Scientist: How does a binder grip a mostly helical surface where hydrophobic patches lie among many charged and polar side chains? The target is an outer membrane protein chaperone from Burkholderiales.

Target sequence: MLKTAPATLTKYVAVLALGLLSLAPAYAQSSKIAWLSSERIYNESKLAKLAGDKLAEEFSRREKAVQDLAVRMKTVSEKLEKDNATLAEAERVKRQKEYFELEKEFQRRQREFREDLNQRTNEERAAIAEKATRIIKQLALTEGFDIVLQDAVWASPRIDITDKVLAALDKDK

Starting minibinder: MSEVEIVFEKLLKQPGLSEDTRKIIRRFLREIRETGSRDPAEAFLRLLRKLKPKEKRRVYQVYFMYQYLLRRYRRRRRR

In silico complex, binder last:
Amino acid sequence: MLKTAPATLTKYVAVLALGLLSLAPAYAQSSKIAWLSSERIYNESKLAKLAGDKLAEEFSRREKAVQDLAVRMKTVSEKLEKDNATLAEAERVKRQKEYFELEKEFQRRQREFREDLNQRTNEERAAIAEKATRIIKQLALTEGFDIVLQDAVWASPRIDITDKVLAALDKDK
Amino acid sequence: MSEVEIVFEKLLKQPGLSEDTRKIIRRFLREIRETGSRDPAEAFLRLLRKLKPKEKRRVYQVYFMYQYLLRRYRRRRRR
Repeated sequence: MLKTAPATLTKYVAVLALGLLSLAPAYAQSSKIAWLSSERIYNESKLAKLAGDKLAEEFSRREKAVQDLAVRMKTVSEKLEKDNATLAEAERVKRQKEYFELEKEFQRRQREFREDLNQRTNEERAAIAEKATRIIKQLALTEGFDIVLQDAVWASPRIDITDKVLAALDKDK
Repeated sequence: MSEVEIVFEKLLKQPGLSEDTRKIIRRFLREIRETGSRDPAEAFLRLLRKLKPKEKRRVYQVYFMYQYLLRRYRRRRRR
């Protein structure tokens, strides 16, 4: 005994299907999230590479000065060791004082290099961060992002805008 | 393991690094371990004395990235 589906049952299925379709647009208005890797900004951007070049050129003379002192200390130390048994005590003390004064200067220049390098590195990072923030805000407005995250255990490639940010940064030189 | 070593190890594991950059990070780690120094600037200067001019730019870039990651590492531990 075969039964055709009653017309009323068909109506209920059609109404349910239309009702479900009506709900779909409401879910499309959710927040739009983006994520980026700050590490890649400071690794791969042209700005980061230019900052590295700028620092290398800026510190070139100070690198050489520290190296030249190290060579002078080695020369004085080796000469003193070679001549030690034949030198008068007064001359030995004089040369030991010379070495000590070079070591003091070397330590001073090493500390200054470290302090200046850390300060200049932080200044360059802050400059990149400022430009990156401007570009990120522009992209967020254009693309309709409500938030851009940078710290996550994981982010889907779908929400990762790092490549777009890098491209925009590299264009804005 | 020292804070300096921890942060350089984390840097080495970052995705998207060029092999040339990874080589410089490994050389930093070697200098730190060989000297026993907890001062990355000392390892920096020792490494610079060993490098060709073309490589020096990359050393400054690695130090730049290290400083950024160090700041993030310290912030997370304070929370």

Colleague: It has to cover those patches while giving nearby polar groups suitable partners. Every structure here is predicted, and every verdict on binding is computed from those structures, not measured.

Scientist: Take the binder mutations G16L and R72W.

Colleague: Predicted affinity falls. Loop position 16 only grazes the target either way. In helix 4, R72 forms a salt bridge with target D151 that tryptophan cannot replace, and binder R76 loses its bridge there too. Lost charge pairing may be the cost, though neither mutation is isolated.

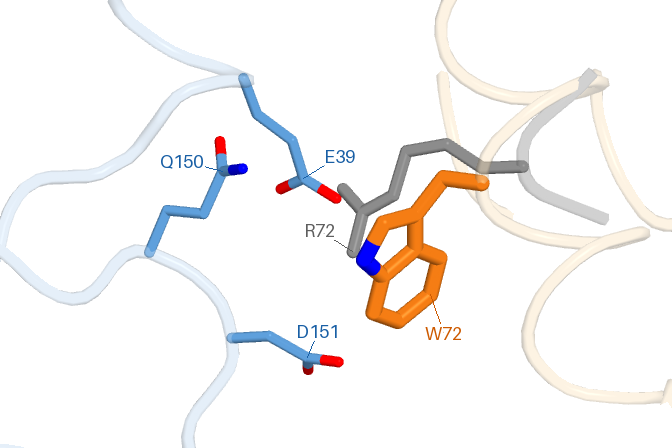
R72W near target E39, Q150 and D151, with the old side chain gray, the new one orange and target residues blue. The close-ups each come from a single predicted structure, whose polar contacts are dashed; the discussion ignores those that don't recur across predictions.

Scientist: What about E42D, in helix 3?

Colleague: It outperforms the start in silico and becomes the incumbent. Both acids barely reach target Q110, so the benefit may be indirect: binder Q61 gains a hydrogen bond to target D53, and binder F64 packs against target A48.

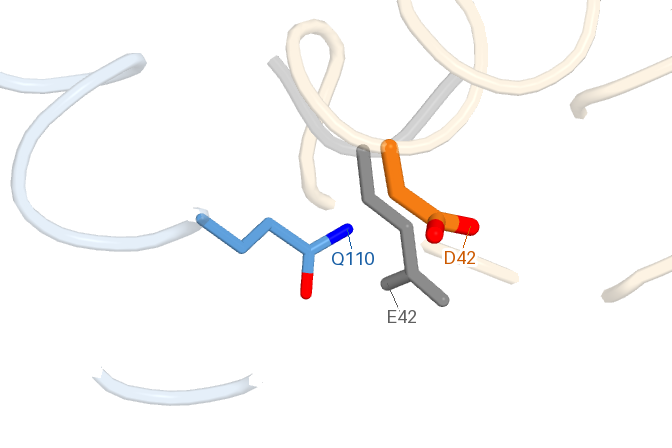
E42D beside target Q110.

Scientist: And Q14S with Q67S?

Colleague: Predicted affinity rises, and both are kept. The serines give up contacts, with target E39 at loop position 14 and target N118 at helix 4 position 67. However, binder P15 now packs against target R40 and hydrogen-bonds through its backbone to target N43. Smaller side chains may let that loop settle.

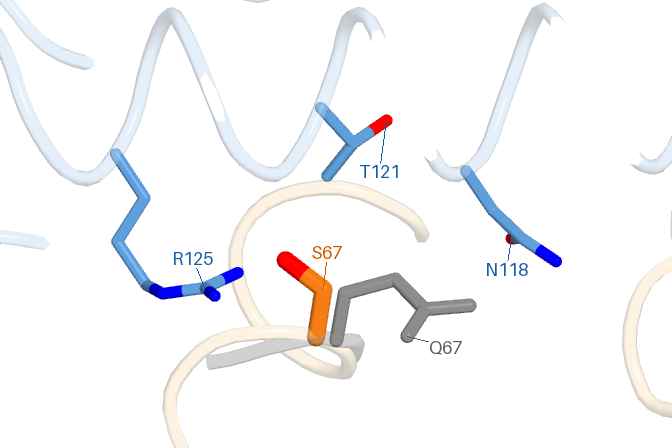
Q67S with target N118, T121 and R125.

Scientist: How does M65Q fare, in helix 4?

Colleague: Predicted affinity falls sharply, so methionine stays. Glutamine retains the packing against target N43 and adds a hydrogen bond to its backbone, so the contacts don't explain the drop.

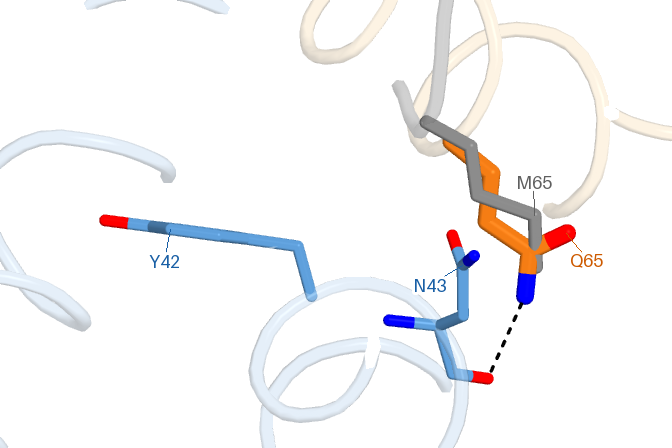
M65Q beside target Y42 and N43.

Scientist: Suppose we combine L11K and K56D.

Colleague: That design underperforms badly in silico. K11, in helix 1, gains a salt bridge to target E39, but helix 4 loses the one from K56 to target E63, an acid that aspartate would tend to repel. The binder's P15 and L17 also lose their grip. Either mutation could be responsible.

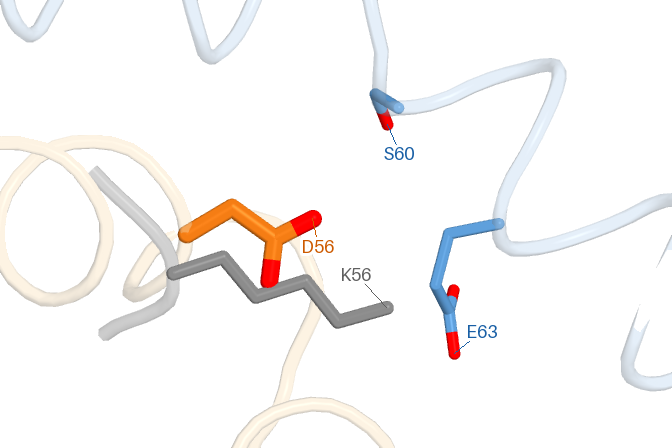
K56D near target S60 and E63.

Scientist: L45I and L48F, both in helix 3?

Colleague: There is a steep fall in predicted affinity. Isoleucine reaches target V66 but loses leucine's contact with target F113. Phenylalanine spreads across target E63 and Q67, while binder K56 stops packing against that glutamate. Shape seems to matter here as well as hydrophobicity.

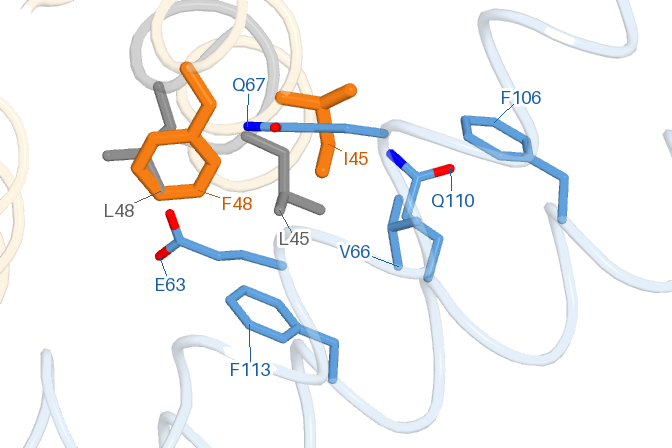
L45I and L48F among target E63, V66, Q67, Q110 and F113.

Scientist: What does R49G do in that same helix?

Colleague: Predicted affinity holds about level, and the incumbent stays. Packing against target Q67 mostly disappears, while binder L45 picks up target V66. The arginine looks dispensable.

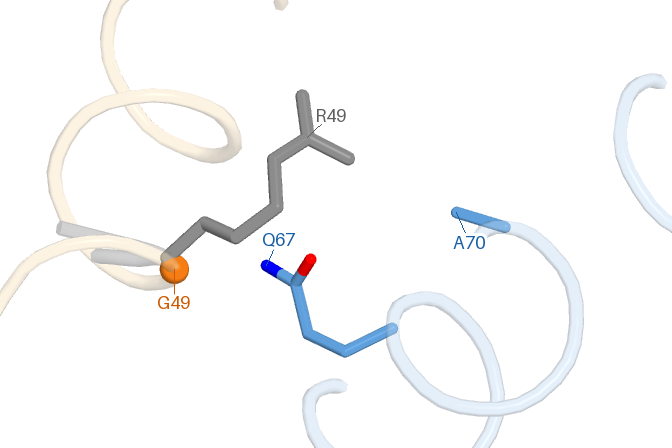
R49G near target Q67 and A70.

Scientist: And R71P, in helix 4?

Colleague: It underperforms in silico. Proline removes a positive charge close to target R125, but also the packing against it. The binder shifts, and its P15 and L17 lose their contacts. Lacking a backbone NH, proline may distort the helix.

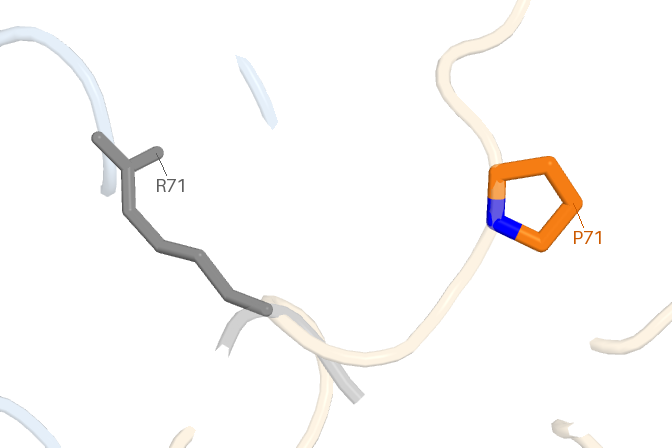
R71P, with the old binder laid onto the new pose and no target residue close enough to draw.

Scientist: Consider G16L with M65H.

Colleague: Down goes predicted affinity, by a wide margin. Histidine packs against target N43 as methionine does, but binder P15 and L17 let go of that region. Leucine may deny the loop a conformation that glycine allows, though histidine could share the blame.

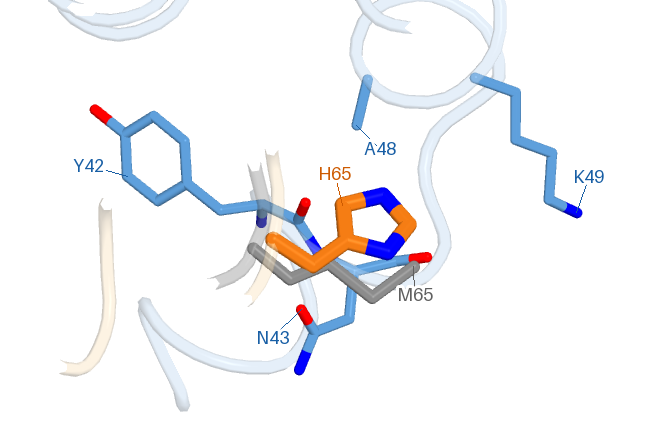
M65H with target Y42, N43, A48 and K49.

Scientist: R49K together with R71Q?

Colleague: The design roughly ties the incumbent in silico and is not kept. Lysine preserves the packing against target Q67. Glutamine replaces the like-charge pairing at target R125 with a hydrogen bond, which is chemically sensible but brings no clear net gain.

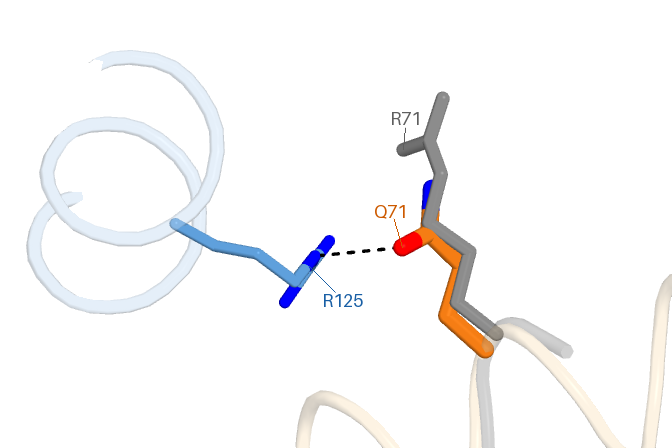
R71Q beside target R125.

Scientist: How about L17V, R27L and M65Q?

Colleague: Predicted affinity falls, so none carries forward. Q65 hydrogen-bonds to target N43, but the shorter V17 hardly reaches that residue, which may weaken the loop's hold. Position 27, in helix 2, has no steady target contact either way.

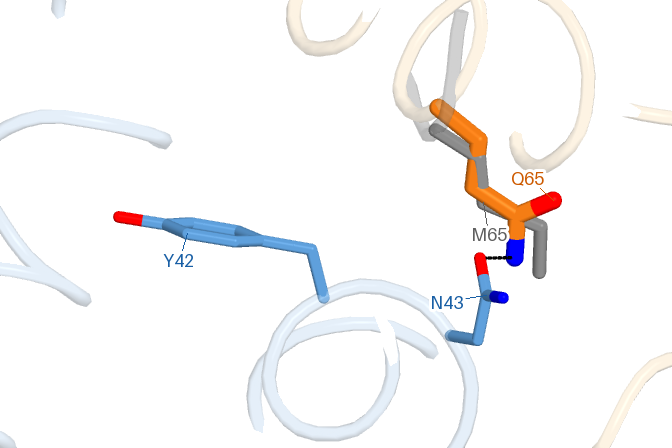
M65Q near target Y42 and N43.

Scientist: And M65Q, L69A and R71A, all in helix 4?

Colleague: This combination outperforms the incumbent in silico and replaces it. Q65 hydrogen-bonds to the backbone of target N43, and A71 packs against target R125 without a competing charge. A69 releases target E39, which binder P15 now touches, while binder S14 gains a hydrogen bond to target N43. Since M65Q alone lowers predicted affinity, its value appears to depend on its neighbors, and the alanines may make room.

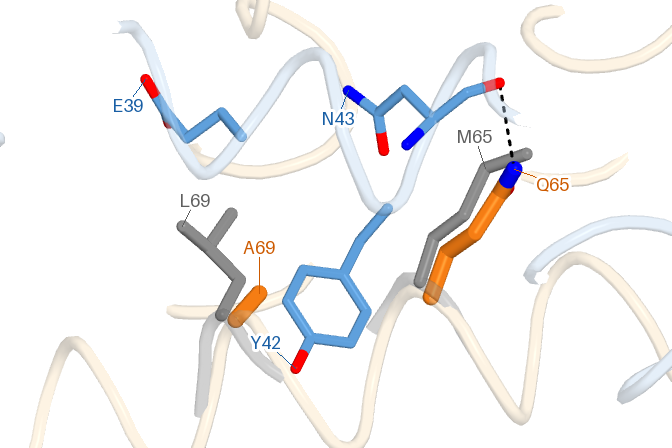
M65Q and L69A with target E39, Y42 and N43.

Scientist: What happens with S18T, in the loop?

Colleague: Predicted affinity drops steeply. Neither residue has a steady target contact, yet binder P15 loses its hold on target E39, R40 and N43. Threonine's branched side chain perhaps reshapes the loop.

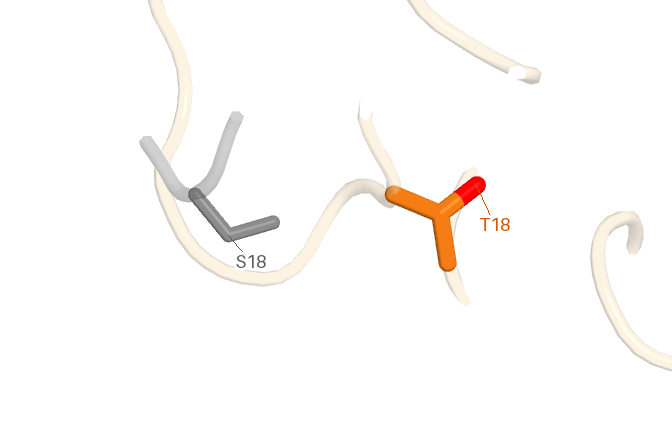
S18T, with the old binder laid onto the new pose and no target residue within drawing range.

Scientist: P15R and Y60L?

Colleague: They underperform heavily in silico. R15 keeps the backbone hydrogen bond but brings positive charge close to target R40. In helix 4, Y60 covers target L55, A56, F59 and L117 and hydrogen-bonds to target E63, whereas leucine retains only the alanine. Both repulsion and lost packing are plausible costs.

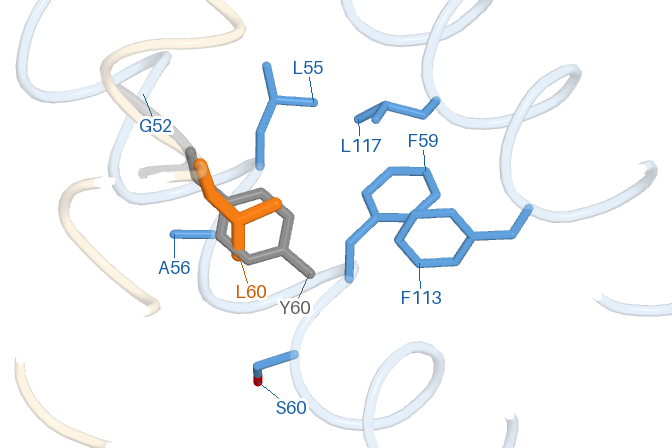
Y60L facing target L55, A56, F59 and L117.

Scientist: And T21Q with R49G?

Colleague: Predicted affinity rises, and both are kept. In helix 2, glutamine reaches the backbone of target N43 with a hydrogen bond, where threonine has no steady contact. G49 largely releases target Q67, which the backbone of binder L45 now engages. R49G alone is neutral in an earlier design, which points toward T21Q without proving it.

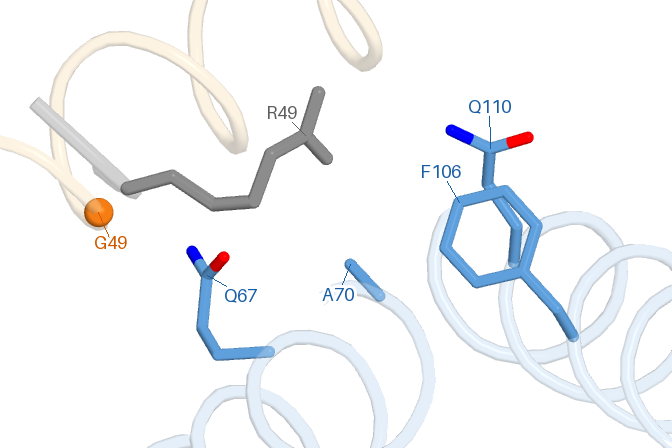
R49G with target Q67, A70, F106 and Q110.

Scientist: Which design comes out best overall?

Colleague: That last one, carrying Q14S, T21Q, E42D, R49G, M65Q, Q67S, L69A and R71A. It far outperforms the start in silico, with a confidently predicted interface.

Final sequence: MSEVEIVFEKLLKSPGLSEDQRKIIRRFLREIRETGSRDPADAFLRLLGKLKPKEKRRVYQVYFQYSYALARYRRRRRR

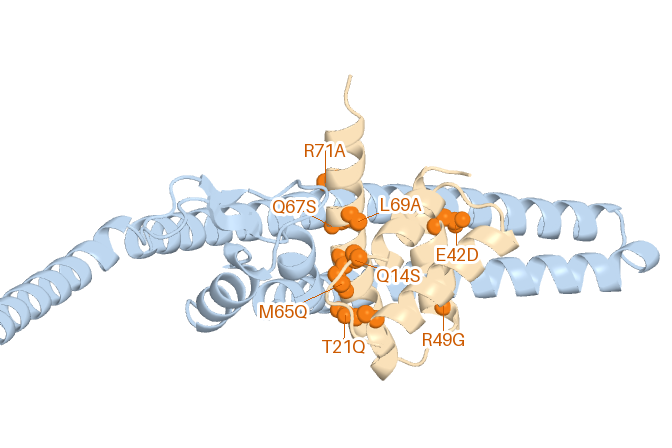
The final complex, with the target pale blue, the binder pale orange and side chains that differ from the start as orange spheres.

Scientist: So what does this target want from a binder?

Colleague: The predictions favor large hydrophobic side chains on its nonpolar patches: binder F44 and L45 at target F113, binder Y60 across target L55 and F59, and binder F64 and Y68 around target Y42. Positive binder residues K56, R57 and R72 pair with target E63, D53 and D151, respectively. Target N43 is a polar hub, with hydrogen bonds from binder S14, Q21, Q65 and the P15 backbone, and packing from binder L17. Small side chains suit binder positions 67, 69 and 71, at least in combination.

They disfavor proline at binder position 71, branching at 18, and designs that shrink Y60, break those salt bridges or dislodge the P15 loop. An extra hydrogen bond alone does not guarantee higher predicted affinity.